User: The target is the RNA polymerase sigma-70 region 2 domain-containing protein from Mucilaginibacter.

Target sequence: MASILLSNDNLLKAIRAKSRVGAEALYDQYAKVLSLAIFRIVRDRELTDTLLEETFHQIWDDAVQYNEHETPLLAWMLGIAKNLALQQTTVIKTETTESVILEFKLA

Starting minibinder: SVEEVFKKLAKMMPNEDGLRERLFNEMLAAYNSGKSLEEAIRMDANFMGYPESVQIELIEIFEDILADQQ

Predicted starting complex, target first:
Amino acid sequence: MASILLSNDNLLKAIRAKSRVGAEALYDQYAKVLSLAIFRIVRDRELTDTLLEETFHQIWDDAVQYNEHETPLLAWMLGIAKNLALQQTTVIKTETTESVILEFKLA
Amino acid sequence: SVEEVFKKLAKMMPNEDGLRERLFNEMLAAYNSGKSLEEAIRMDANFMGYPESVQIELIEIFEDILADQQ
């Protein structure tokens, strides 16, 4: 069974065209590295899987705006994954800070 | 095996003509020359063309994959 293997140019064309082949190739080529990048930030396997799905959705939606002359494709995708993961960490910190503030007020 | 580890690492790169094979061959050649696994994945030639911050992140990811192979 042949894996779906696309060059950067063909991959970008396929995901911009919203093709199923593009979605499959994107996952096959990048899911592992993006998942690892997210997990290093959030340290939670179920949250990583959720954020990976969100990462692919954002890559899919933003592909027409991506500028291959400014940023390598992998670097751009890693940026999206890290941003989403960091936003989740910020939410966790906010909840922790809120709990500390509440304890202070009740003391 | 080392060869299986380097093949797994190379598969994380985009599948362009010869890129995955070049990455695999360069890591294996460095390892066979006497470099450690960590030294082989840190070779500048592996990630030439990416910003330095991205190179560092990819190296750290490769190191995590190596830890899983124990």

All structures and binding outcomes here are computed predictions, not assay results. In the first trial, what is the net effect on binding of the binder swaps K11E+I65H?

Expert: A predicted net gain, so this variant becomes the parent sequence. Position 11 in helix 1 has no steady target contact before or after. In helix 5, I65 rests against target L36, while histidine finds no lasting partner. These contacts don't explain the gain.

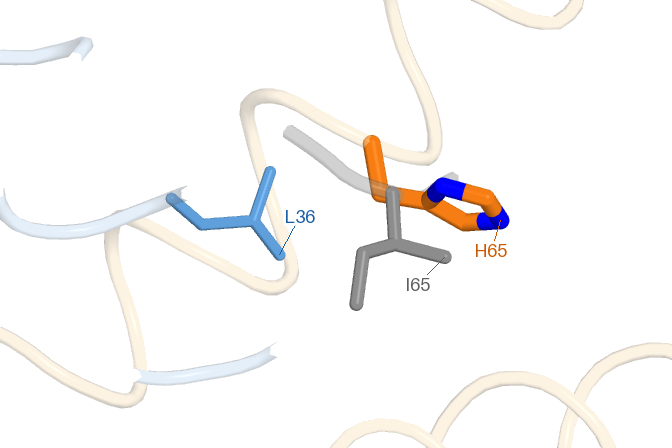
I65H beside target L36, with the old side chain gray, the new one orange and target residues blue. In every panel, a dashed line is a polar contact in that particular model; the text follows the consensus of the predictions, so the two can differ.

User: Is P14S+E16L+D17H predicted to improve on the parent sequence?

Expert: No, it is a large step backward. In the parent's loop, P14 lies against target Q29, Y30 and L74, while E16 hydrogen-bonds to target Y30 and the L74 backbone. D17 only grazes target N8. The variant cannot be placed reliably. Leucine's inability to make those hydrogen bonds may contribute, but no swap is isolated.

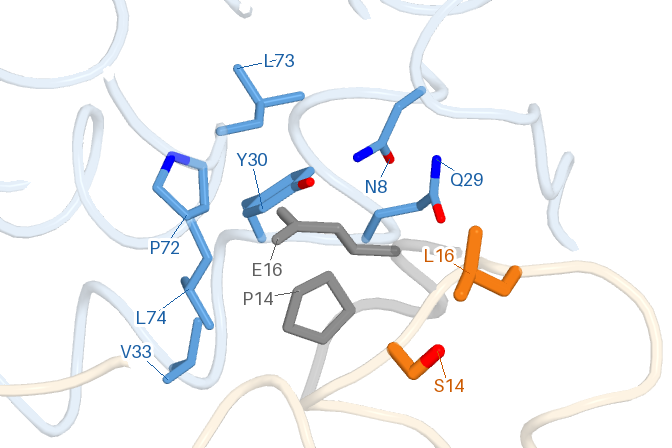
E16L and P14S overlaid on the parent's pose, near target N8, Y30 and L74.

User: Suppose D17H+I61F were present. Would this be a poorer binder?

Expert: Yes, a far poorer one in the prediction. I61 in helix 5 fits against target L36 and A37, whereas D17 in helix 2 is peripheral. Phenylalanine may be too bulky, but with two swaps and no dependable bound structure, the cause is uncertain.

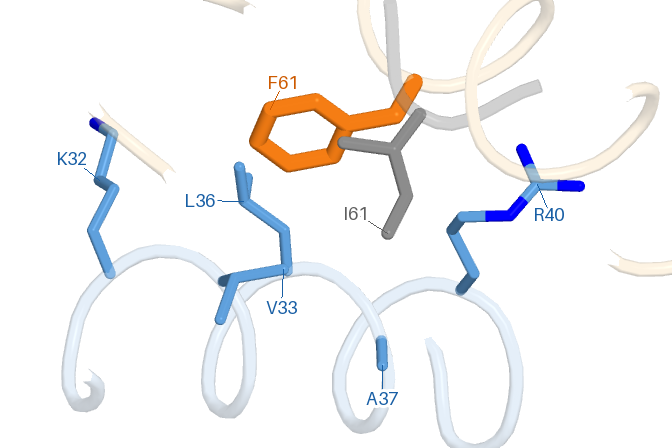
I61F overlaid on the parent's pose, near target L36, A37 and R40.

User: Any binding benefit from N15D+E16D+E60K?

Expert: None. It is a large predicted liability, and the binding mode becomes uncertain. N15 only brushes target Q29, but shortening E16 could put its hydrogen bonds out of reach. E60 in helix 5 forms a salt bridge with target R40, which lysine would probably repel.

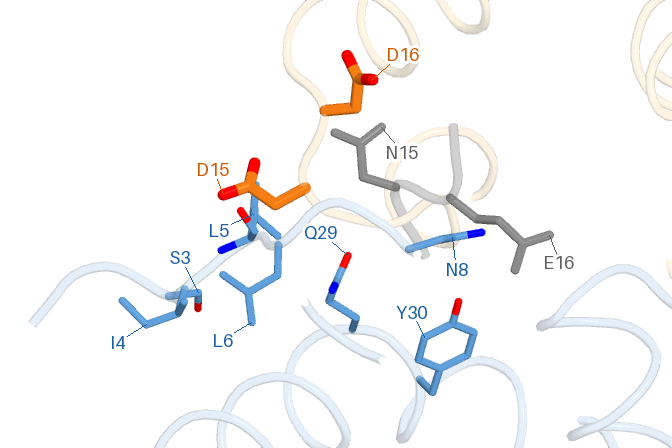
E16D and N15D on the parent's pose, with target N8, Q29 and Y30.

User: Should E16W alone bind worse than the parent sequence?

Expert: Yes, it is expected to bind far worse. Besides making hydrogen bonds, E16 nestles against target N8, L73 and L74. Tryptophan gives no convincing complex, suggesting that a large ring cannot replace a hydrogen-bond-accepting carboxylate in this parent.

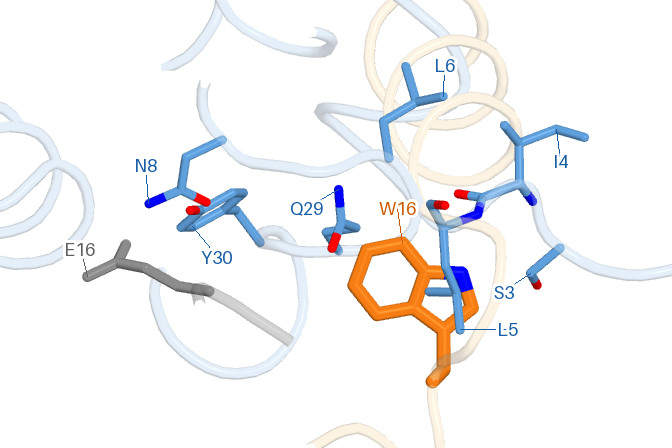
E16W on the parent's pose, near target L5, N8 and Y30.

User: Is complex formation favored or disfavored by E16I+M27L?

Expert: Strongly disfavored in the prediction, with no trustworthy placement. M27 in helix 2 has no steady target contact to lose. Isoleucine cannot supply E16's side-chain hydrogen bonds, a plausible cause, although an effect of M27L on the fold remains possible.

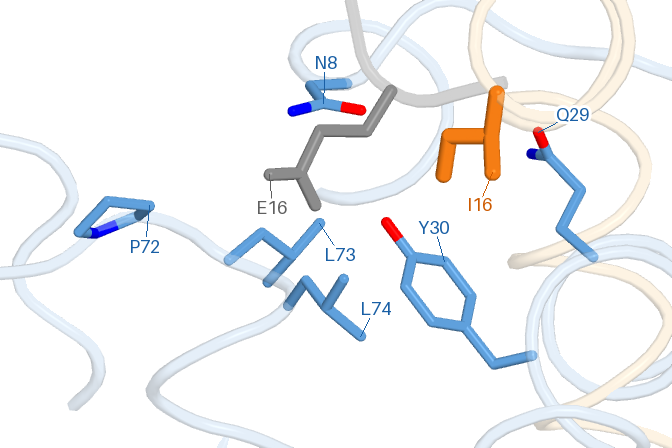
E16I on the parent's pose, beside target Y30, L73 and L74.

User: What is the net effect of E16R+R20L+D64N?

Expert: A large net loss in predicted binding. Arginine reverses E16's charge, and asparagine removes the charge behind D64's salt bridge from helix 5 to target R40. R20 in helix 2 only skims target L5 and D28. The new contacts are unclear, and the effects cannot be separated.

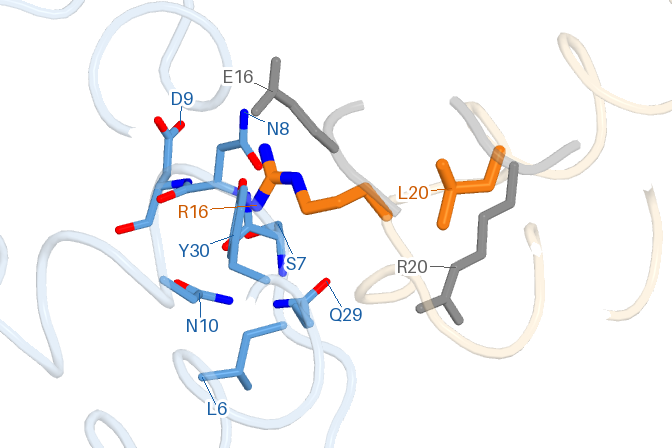
E16R and R20L overlaid on the parent's pose, near target N8, Q29 and Y30.

User: Is E60H an improvement on the parent sequence?

Expert: No, it is a big predicted step backward. E60 lies along target R40 and pairs with its charge, and with histidine the binder has no well-defined placement. This single swap suggests that the salt bridge matters, since a mostly neutral ring cannot replace it.

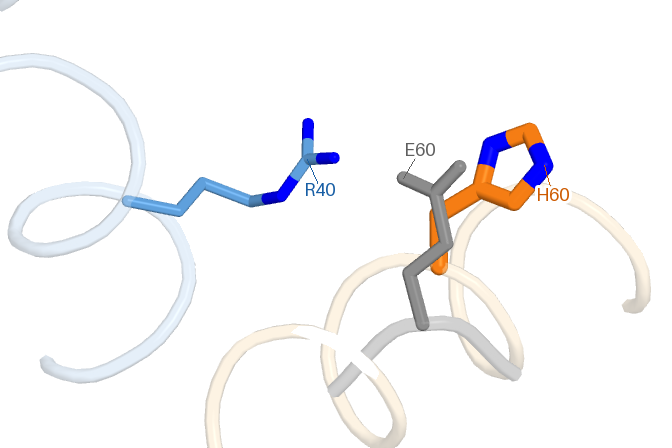
E60H beside target R40.

User: Suppose the binder carried E16K+E57A+E60Q. Would it bind more poorly?

Expert: Yes, much more poorly, as modelled. The swaps remove the glutamates that hydrogen-bond to target Y30 and form salt bridges with target K82 and R40, respectively. No reliable complex emerges, and any of these losses could contribute.

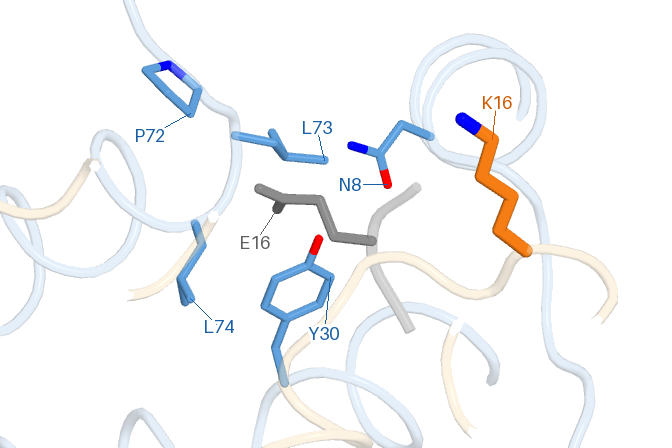
E16K on the parent's pose, near target N8, Y30 and L74.

User: Does D17R bring any binding benefit?

Expert: None, it is a severe predicted liability. D17 makes only glancing contact with target N8, yet arginine leaves the binding mode unresolved. The contacts don't explain this, and it cautions against dismissing D17H in the earlier trials.

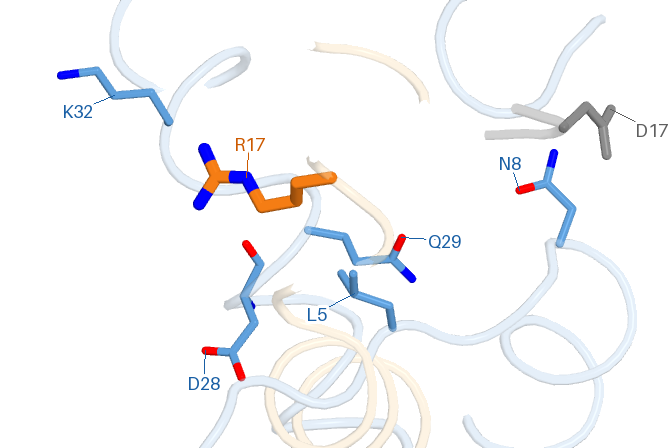
D17R overlaid on the parent's pose, with target N8, D28 and K32.

User: Should M13Q+E60V bind worse than the parent sequence?

Expert: Yes, far worse by prediction, with no credible bound arrangement. M13 in helix 1 packs against target V33, a nonpolar partner that may suit glutamine less. Valine also cannot keep E60's salt bridge to target R40, consistent with the other setbacks at position 60.

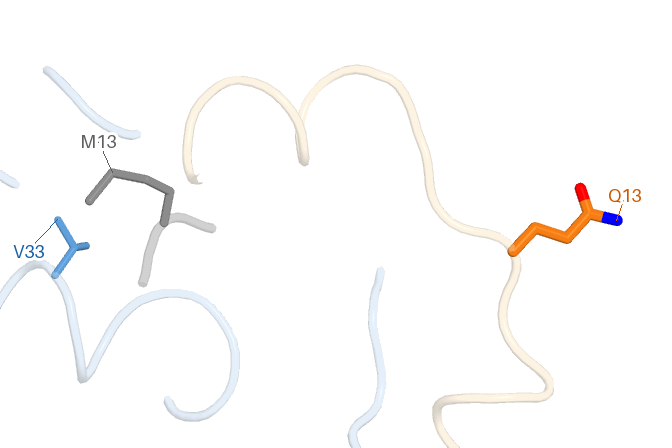
M13Q on the parent's pose, beside target V33.

User: Does K8I favor or disfavor complex formation?

Expert: It is predicted to favor it, and K8I joins the parent sequence. K8 in helix 1 has no steady target contact, whereas isoleucine packs against target K32 and V33. The binder shifts: E11 forms a salt bridge with target K32, and M12 gains a backbone hydrogen bond to target Q29 and packing against target Y30. Meanwhile M12, M13 and P14 lose their packing against target K32, V33 and Q29, respectively. A nonpolar side chain probably suits the target's valine and lysine stem better than another positive charge.

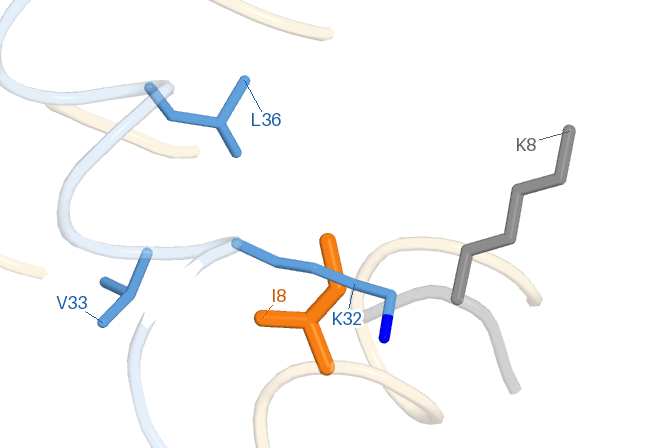
K8I near target K32, V33 and L36, with the old binder overlaid on the new pose.

User: What net effect does M13V+M48A+H65Y have?

Expert: A net loss in computed binding. Position 13 stays marginal, but alanine gives up M48's contact from helix 4 to target I4. Tyrosine loses the contact that H65 makes with target L36 in this parent. The binder shifts, gaining packing through M12 and P14 but losing I8's contacts and E11's salt bridge, which may be a poor trade.

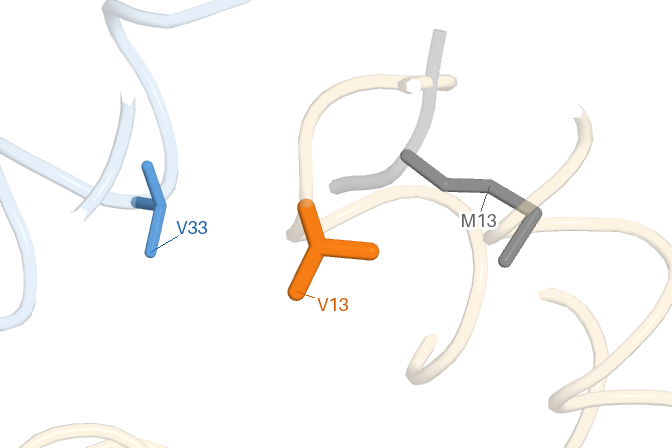
M13V beside target V33, with the old binder overlaid on the new pose.

User: Would E57L+I61Q+H65R improve on the parent sequence?

Expert: No, predicted binding falls sharply, and the placement is uncertain. Leucine cannot keep E57's salt bridge to target K82. Glutamine puts a polar group where I61 meets target L36, A37 and R40, and arginine adds charge where H65 meets target L36. Each could be a mismatch.

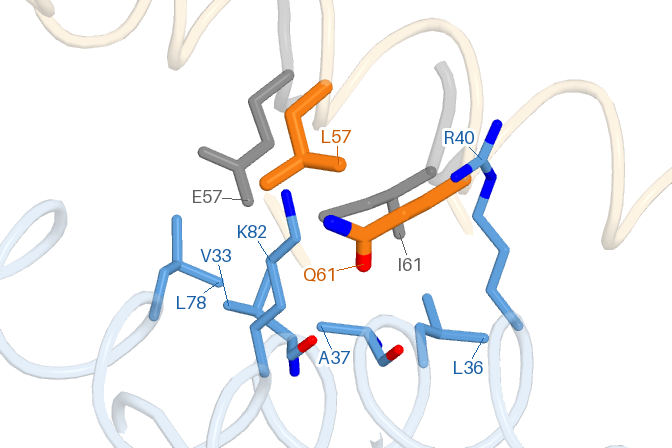
I61Q and E57L with target L36, A37, R40, L78 and K82.

User: Suppose I61Y were the only swap. Would binding be poorer?

Expert: Yes, it is predicted to be far poorer. Tyrosine keeps contact with target A37 and R40 but exchanges target L36 for L78. Elsewhere, M12's backbone hydrogen bond to target Q29 and P14's contact with target S7 disappear. The site seems to prefer a compact aliphatic side chain, in keeping with the phenylalanine and glutamine variants.

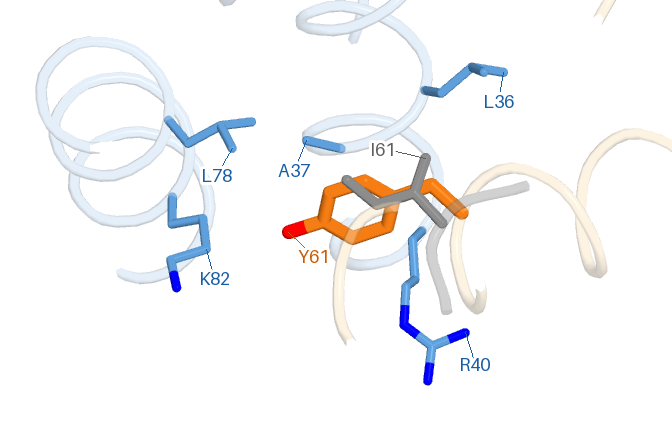
I61Y among target L36, A37, R40 and L78.

User: Any benefit to binding from F62M+H65I?

Expert: None, the pair is a major predicted liability. F62 in helix 5 sits against target L36, while methionine merely grazes target V33. Position 65 still contacts target L36. E57 loses its packing against target K82, though contacts appear elsewhere, including a salt bridge from R20 to target D28. Losing the aromatic ring may matter, but neither swap is tested alone.

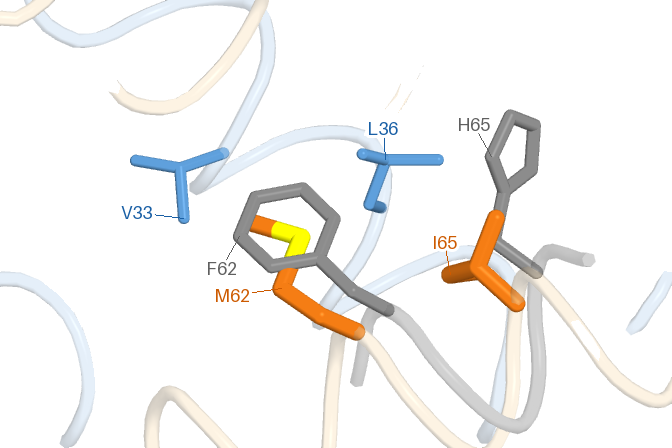
F62M and H65I beside target V33 and L36.

User: Should E11K+M12L+P14N bind worse than the parent sequence?

Expert: No, it is expected to bind better, and it becomes the parent sequence. Restoring K11 trades the salt bridge with target K32 for packing against target L5 and Q29. L12 keeps methionine's contacts with target Y30, V33 and L74, without the backbone hydrogen bond. P14's contact with target S7 gives way to a faint one between N14 and target L5. R20, Y50 and F62 gain packing against target L5, P72 and V33, respectively. Broader packing may explain the gain, but no single swap can take the credit.

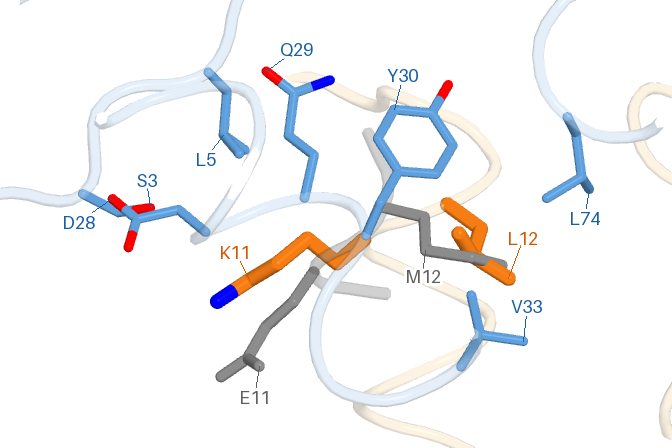
M12L and E11K with target L5, Q29, Y30, V33 and L74.

User: Is complex formation favored or disfavored by K11S+H65M?

Expert: Heavily disfavored, as computed. Serine loses K11's contacts with target L5 and Q29, perhaps because it is too short. Methionine keeps H65's contact with target L36, but F62 no longer packs against target V33. Either swap could be responsible.

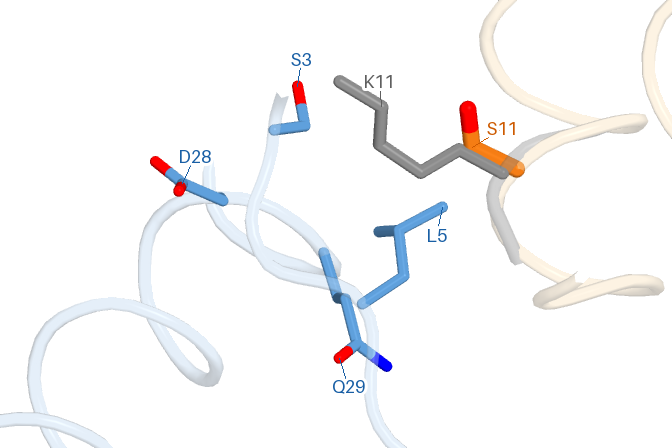
K11S near target S3, L5, D28 and Q29.

User: Which design ranks best overall, and what does this target want from a binder?

Expert: The best carries K8I+M12L+P14N+I65H relative to the start. It is predicted to bind far better than the starting design, with a confidently modelled interface.

Its sequence: SVEEVFKILAKLMNNEDGLRERLFNEMLAAYNSGKSLEEAIRMDANFMGYPESVQIELIEIFEDHLADQQ

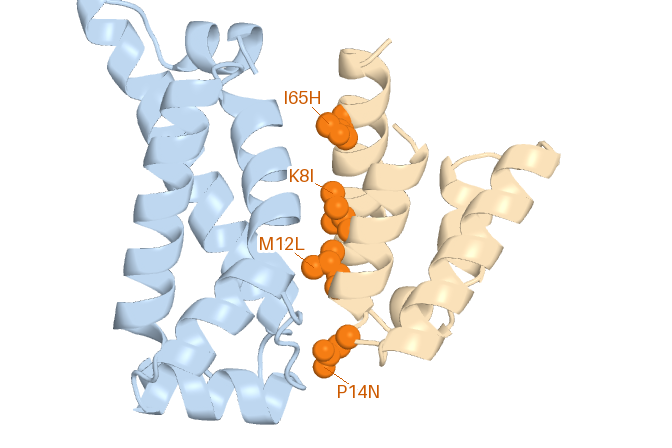
The whole final complex, with the target pale blue, the binder pale orange and side chains that differ from the start as orange spheres.

The predictions favor a nonpolar center built from helices 1 and 5. I8 meets target K32 and V33, and L12 covers target Y30, V33 and L74. Compact I61 fits target L36 and A37, aromatic F62 meets target V33 and L36, and L58 rests on target L74. The loop residues Y50 and P51 cover target P72, long K11 and R20 reach target L5, and H65 sits against target L36.

Around that center, they favor acidic side chains facing the target's basic ones: E60 and D64 at target R40, E57 at target K82, E4 at target K32 and D68 at target R43. Among these interface positions, single swaps support I8, E60 and I61 most directly.

The predictions argue against removing the charge at 60 or placing aromatic or polar side chains at 61. They also favor keeping E16 and D17, although that evidence comes from an earlier parent and neither makes a steady contact in the final complex.